# Minibinder mutations against a Flavobacteriales DUF4468 domain-containing protein

The target is a DUF4468 domain-containing protein from Flavobacteriales.

Target sequence: MKNYILIFSIILFNSCEKKVADNFPILSEFNQTKNQYRVDSTALENVSSEGGEIICYQNNSDKLVFDFFIYGETGKLNYTYFTDKTLKYQFVVKRNYEYDRPIIEKNVKIDSTINYINYKPNKILYDENSNEIKDIKKLNTTLSEIDSFFKNTLKNNVTINK

Starting minibinder: MKSLAEKVEDFFKEKLPDAKIKAYPFKNANGNDKILVRLQFKDEDGKFQPPEHFPLNADEDITPEDIFEQVIERLKKEQ

The two are predicted to dock like this:
Amino acid sequence: MKNYILIFSIILFNSCEKKVADNFPILSEFNQTKNQYRVDSTALENVSSEGGEIICYQNNSDKLVFDFFIYGETGKLNYTYFTDKTLKYQFVVKRNYEYDRPIIEKNVKIDSTINYINYKPNKILYDENSNEIKDIKKLNTTLSEIDSFFKNTLKNNVTINK
Amino acid sequence: MKSLAEKVEDFFKEKLPDAKIKAYPFKNANGNDKILVRLQFKDEDGKFQPPEHFPLNADEDITPEDIFEQVIERLKKEQ
């Protein structure tokens, strides 16, 4: 048990991301009301060498949140999609993490790239500090990537009920 | 007769009663059988933090204790 207390301290790194979330009302509202959602989850089959999970959140206001976790030998990703009931994207968080060595070794350094994508009223790509990235090619590439990921991963792994 | 995943969940609940645990069997992209362990710990305010995931091999002889030890070892390395 004593060794497990030290493990809890690693999780505090998310505090900076939570402050950035205040710049995105849909994300801030979800973080505050997450316990009010119905939660369904399942492992993802055949998606990577180390697997993954999808967690689906649904509330009474017809909001859906799809939280994807994919693991590989040299990295992981966490993509979070906020949609309406028709699966139209409202907001997306794209989190990619790259390991400098296999995660099972000591002193692994993890480089992260975090982007926020707002769909309404306009499609805007943001960096991890919520600053707009105005490069239209980067925006279009990112939009295509996250749309393809969502459709391919959900189609092959999850039946959405009700 | 409990599955490996159910035995793993029971073992983790005994060892880490304040954490949320979920365990899933799955096949990886190479078709190998594995187990995904998801853990969530509470912060100082009692709020559950985002999950951490531990994909592990699910060899025929692996025990819940072996899986627990591997997860703990990996958590220590992330410190």

Every structure and binding outcome here is a computed prediction, with no experiment behind it.

## Asn28→Gln and Gln79→Met

This pair of mutations is predicted to weaken binding relative to the starting design, our parent. One lengthens an amide in the binder's first strand, and the other makes its C-terminal residue hydrophobic. Neither parent nor mutant docks convincingly, so there are no reliable contacts to compare.

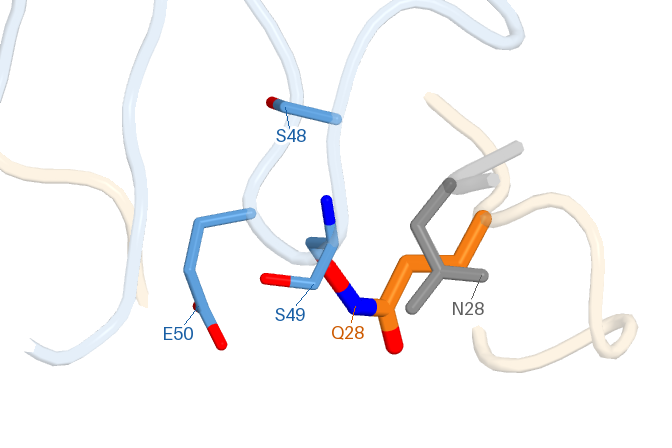
Asn28→Gln near the target's Ser48, Ser49 and Glu50, with the old side chain gray, the new one orange and target residues blue. Each close-up shows one of several predicted models, with close polar atoms joined by dashes; only those that persist from model to model count as bonds in the text.

## Lys34→His, Glu44→Ile, Leu75→Tyr and Lys76→Leu

Together, these mutations are predicted to destabilize the complex. They remove charges from the binder's second strand, a loop and the second helix, and add an aromatic ring to that helix. The binding mode remains unresolved, leaving the cause unknown.

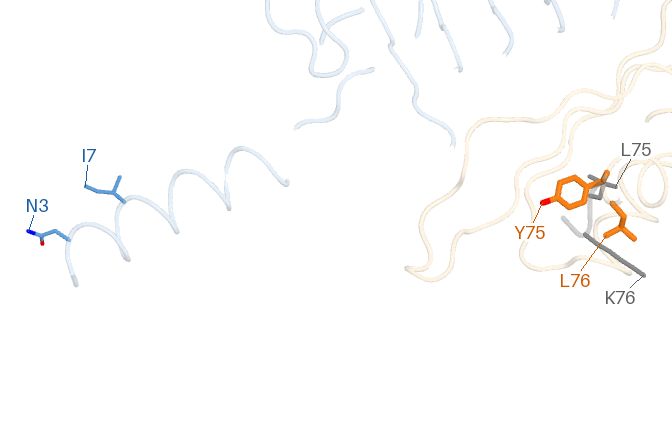
Leu75→Tyr and Lys76→Leu, shown with the target's Asn3 and Ile7.

## Lys27→Arg and Phe41→Tyr

Weaker binding is predicted for this mutant. Both swaps are conservative, keeping a positive charge in the first strand and an aromatic ring in a loop, but there is no trustworthy pose in which to judge their fit.

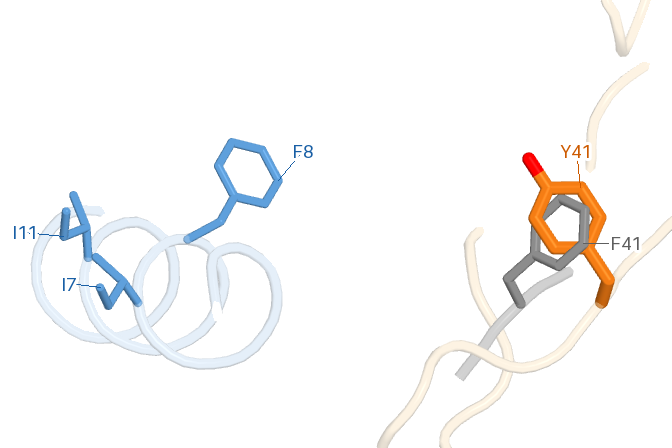
Phe41→Tyr, shown with the target's Ile7, Phe8 and Ile11.

## Lys15→Arg, Arg38→Ser, Glu44→Tyr and Gln79→Glu

This combination is predicted to weaken binding. Among other changes, it trades a long, positive side chain in the second strand for a small hydroxyl and makes the C-terminus more acidic. Docking is still uncertain, and the starting design stays the parent.

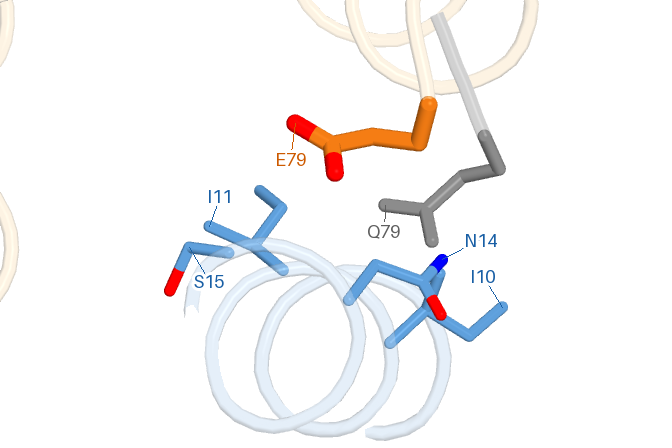
Gln79→Glu with the target's Ile10, Ile11, Asn14 and Ser15, the old binder overlaid on the new pose.

## Asn30→Tyr, Lys34→Arg, Asp61→Gly and Lys77→Arg

These mutations are predicted to stabilize the complex, and the mutant becomes the parent. A well-defined pose now emerges. The binder's Tyr30, in a loop, rests against target Ser49. Arg34, in the second strand, forms a salt bridge with target Glu50, while Arg77, in the second helix, lies against target Ile104. Gly61 makes no consistent contact.

Tyrosine offers a broad packing surface, and arginine's guanidinium pairs well with a carboxylate. Either could help, but the gain belongs to the whole set.

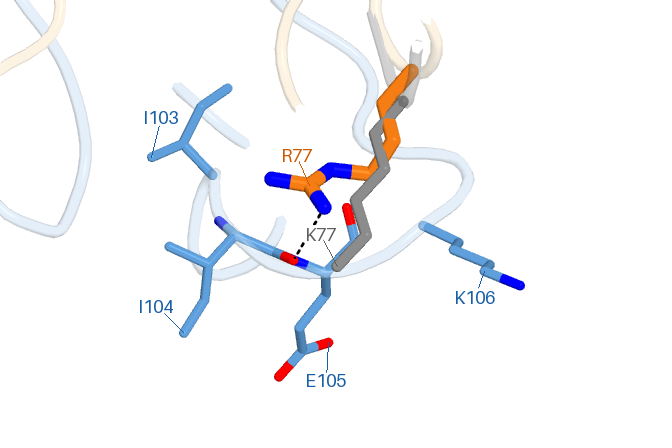
Lys77→Arg, shown with target residues Ile103 through Lys106.

## Leu16→Glu, Arg34→Trp, Arg38→Leu and Lys76→Arg

Here the prediction is a sharp weakening of binding. In the parent, Arg34 pairs with target Glu50, and Arg38, on the same strand, forms a salt bridge with target Glu53 while leaning on it and on target Ile55. Leu16 and Lys76 have no persistent contacts.

The mutant loses its defined pose. Tryptophan and leucine cannot balance the glutamates' charge, which is a likely cause, though the other mutations may contribute.

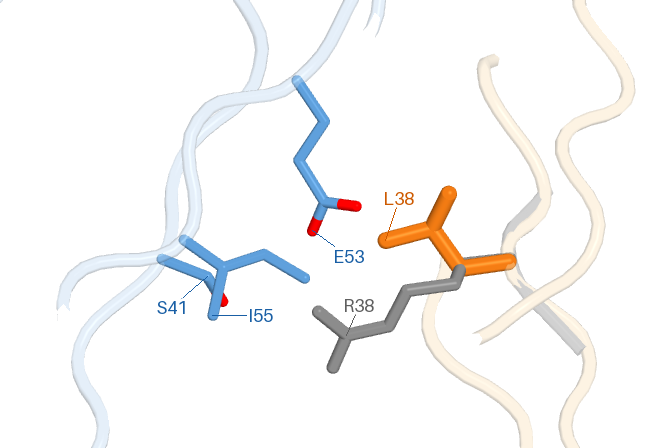
Arg38→Leu overlaid on the parent's pose, with the target's Ser41, Glu53 and Ile55.

## Pro55→Asn and Lys76→Met

The pair is predicted to destabilize the complex severely. The parent's Pro55, in the third strand, nestles against target Glu50 and Tyr71, and the mutant no longer docks reliably. Since Lys76 is not a regular contact, the lost proline is the likelier explanation.

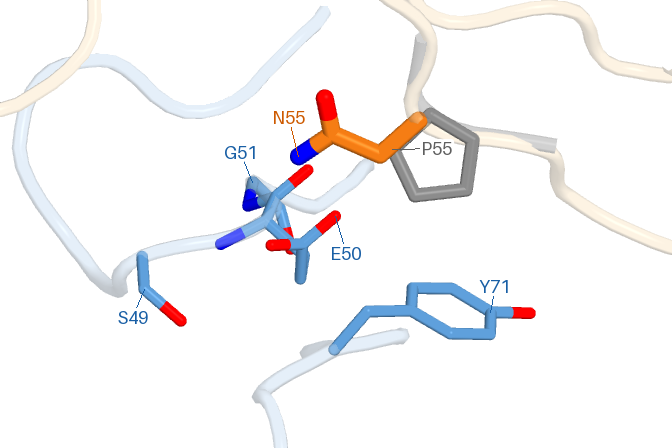
Pro55→Asn overlaid on the parent's pose, with the target's Ser49, Glu50, Gly51 and Tyr71.

## Pro55→Gln

On its own, this mutation is predicted to weaken binding greatly. Again the pose dissolves, along with the packing against target Glu50 and Tyr71, so changing position 55 is enough to do it. Proline's compact, nonpolar ring suits an aromatic neighbor and restrains the backbone. Asparagine and glutamine, both flexible and polar, probably fill neither role.

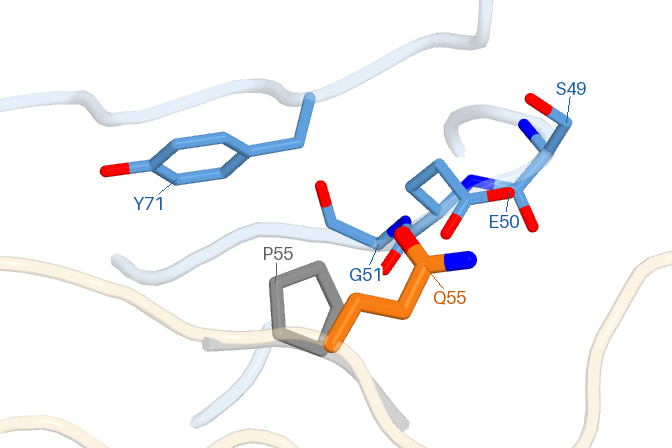
Pro55→Gln overlaid on the parent's pose, with the target's Ser49, Glu50, Gly51 and Tyr71.

## Phe26→Arg and Leu36→Met

A much less stable complex is predicted for this mutant. In the parent, Phe26 in the first strand covers target Glu50 and Gly51, and Leu36 in the second covers target Gly52 and Glu53. The mutant has no settled binding mode.

Glycines leave a flat stretch of strand exposed, which nonpolar side chains can shield. A charged arginine may suit it poorly, and methionine is floppier than leucine, but their effects cannot be separated.

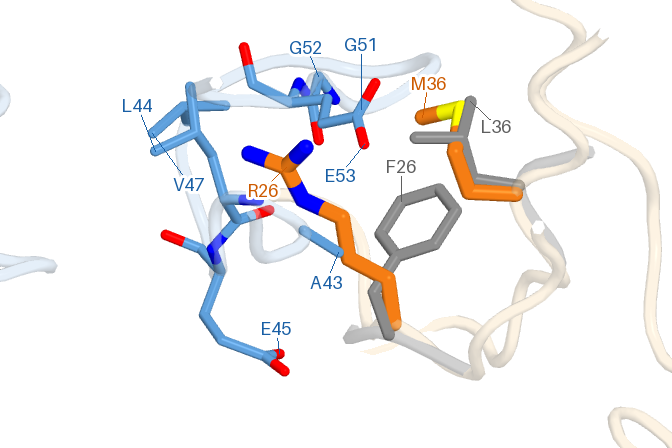
Phe26→Arg and Leu36→Met overlaid on the parent's pose, with target residues including Ala43, Gly51, Gly52 and Glu53.

## Arg34→Asn and Arg38→Lys

These substitutions are predicted to weaken binding substantially. The parent's salt bridges to target Glu50 and Glu53 give way to an uncertain pose. Asparagine is short and neutral, while lysine keeps the charge but lacks arginine's flat, multipoint hydrogen-bonding group. The arginines thus appear important, although we cannot tell whether both are needed.

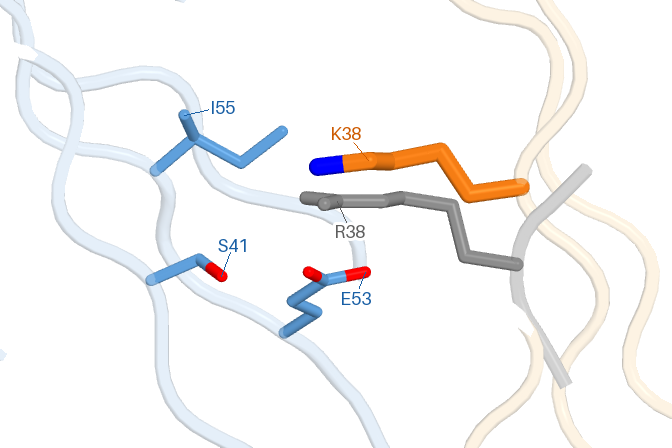
Arg38→Lys, shown with the target's Ser41, Glu53 and Ile55.

## Lys27→Thr and Glu44→Tyr

This mutant is predicted to destabilize the complex. The parent's Lys27 uses its backbone to hydrogen bond with target Glu45 and the backbone of target Asn46, while Glu44 has no lasting contact. Threonine could in principle make the same bonds, so the contacts do not explain why docking becomes unreliable.

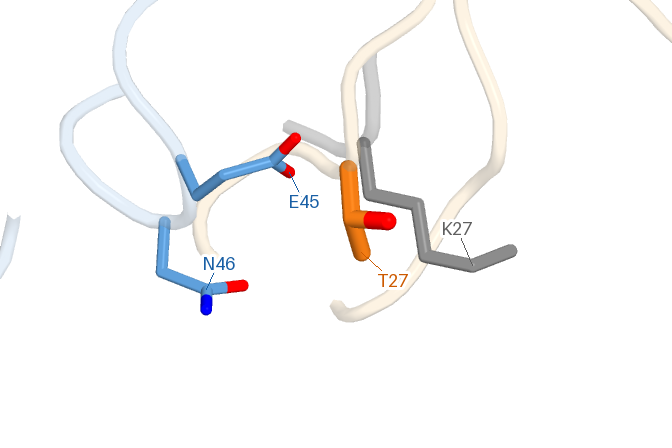
Lys27→Thr, shown with the target's Glu45 and Asn46.

## Met1→Gly, Leu16→Phe, Lys27→Arg and Arg74→Ile

Binding is predicted to weaken with this set. Besides Lys27's backbone bonds, the only contact involved is Arg74, in the second helix, grazing target Ile104. The mutant's pose is unresolved. Every mutant that replaces Lys27 so far fares worse, but each carries other mutations too.

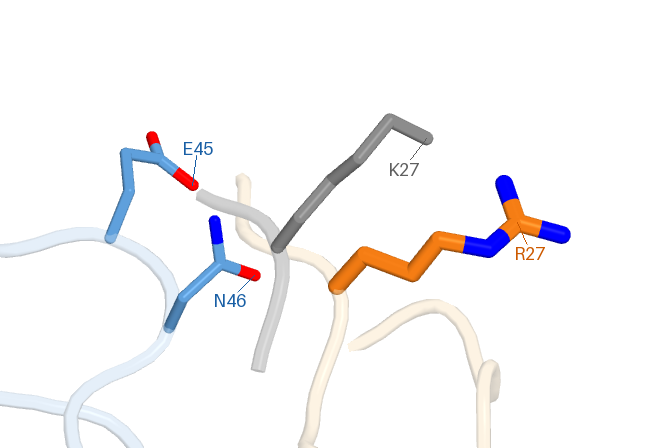
Lys27→Arg, shown with the target's Glu45 and Asn46.

## Leu39→Ile

This single mutation is predicted to strengthen binding and is carried forward. Neither side chain consistently touches the target. Isoleucine's β-branching favors strands, so it may steady the one that presents Arg34, Leu36 and Arg38.

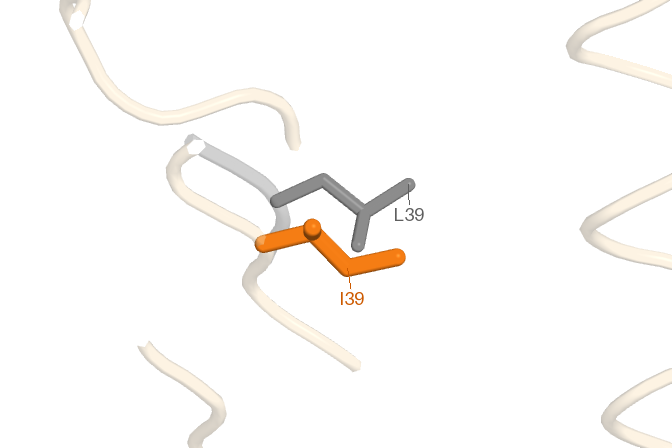
Leu39→Ile, with no target residue close enough to draw.

## Gln40→Asn and Glu78→Met

A more stable complex is predicted, making this the new parent. Neither position, in the second strand and second helix respectively, holds a contact before or after. The binder's Arg38 even stops packing against target Ile55, so direct contacts do not account for the gain.

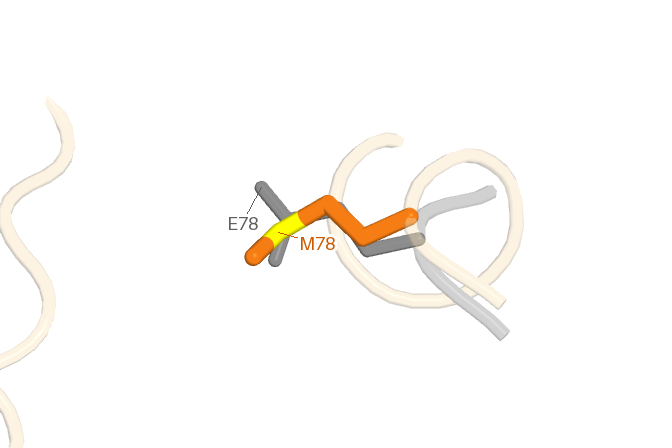
Glu78→Met, with no target residue close enough to draw.

## Pro25→Asp and Phe26→Leu

Together these first-strand mutations are predicted to strengthen binding, and both are kept. Pro25 brushes target Ala43 and Glu45, whereas Asp25 brushes only Glu45. Leu26 keeps phenylalanine's contact with target Gly51 but trades Glu50 for Ala43.

Elsewhere, the binder's Arg34 now packs against target Glu50 and gives up a hydrogen bond to the backbone of target Ser49, and the binder's His53 stops packing against target Glu53. Leucine may fit the shallow alanine and glycine surface better, or removing proline may relax the strand.

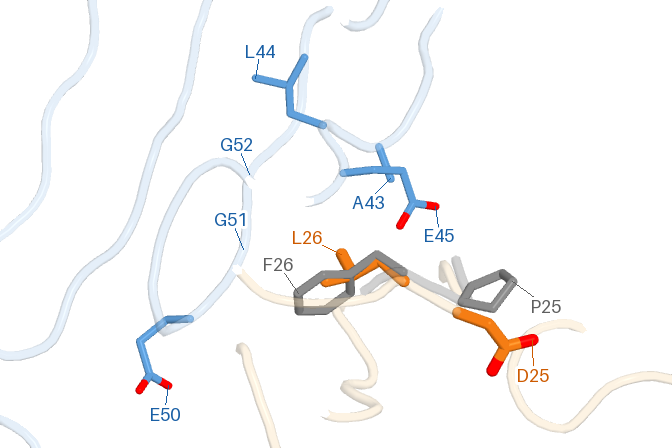
Phe26→Leu and Pro25→Asp, with target residues including Ala43, Glu45, Glu50 and Gly51.

## What this target wants from a binder

The best design carries Pro25→Asp, Phe26→Leu, Asn30→Tyr, Lys34→Arg, Leu39→Ile, Gln40→Asn, Asp61→Gly, Lys77→Arg and Glu78→Met. It has a confidently modelled interface and is predicted to bind far more strongly than the starting design.

Final sequence: MKSLAEKVEDFFKEKLPDAKIKAYDLKNAYGNDRILVRINFKDEDGKFQPPEHFPLNADEGITPEDIFEQVIERLKRMQ

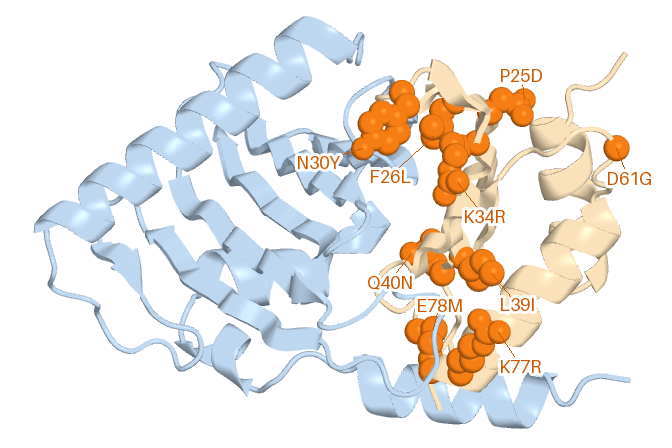
The final complex, with the target pale blue, the binder pale orange and side chains that differ from the start as orange spheres.

The predictions favor a binder sheet that meets the target's Glu50 to Glu53 stretch with both charge and nonpolar packing. That means arginines at binder positions 34 and 38 for the glutamates, hydrophobic side chains at 26 and 36 over the intervening glycines, and proline at 55 against target Glu50. Behind these, isoleucine is preferred to leucine at binder position 39.

Other modelled contacts extend the interface, though none is tested alone. The binder's Tyr24 hydrogen bonds to target Ser41 and Glu53, and its His53 to target Glu53 and Tyr71. Binder residues 27 to 30 hold the target's Glu45 to Ser49 loop, largely through hydrogen bonds involving backbone. The binder's Phe41, Phe68, Ile72 and Leu75 give nonpolar cover to the target's helical Tyr4, Ile7, Phe8 and Ile11.

The clearest thing to avoid is a polar amide in place of the binder's Pro55. With less certainty, the predictions also disfavor replacing Arg34 and Arg38 together, putting arginine at 26 alongside methionine at 36, and changing Lys27.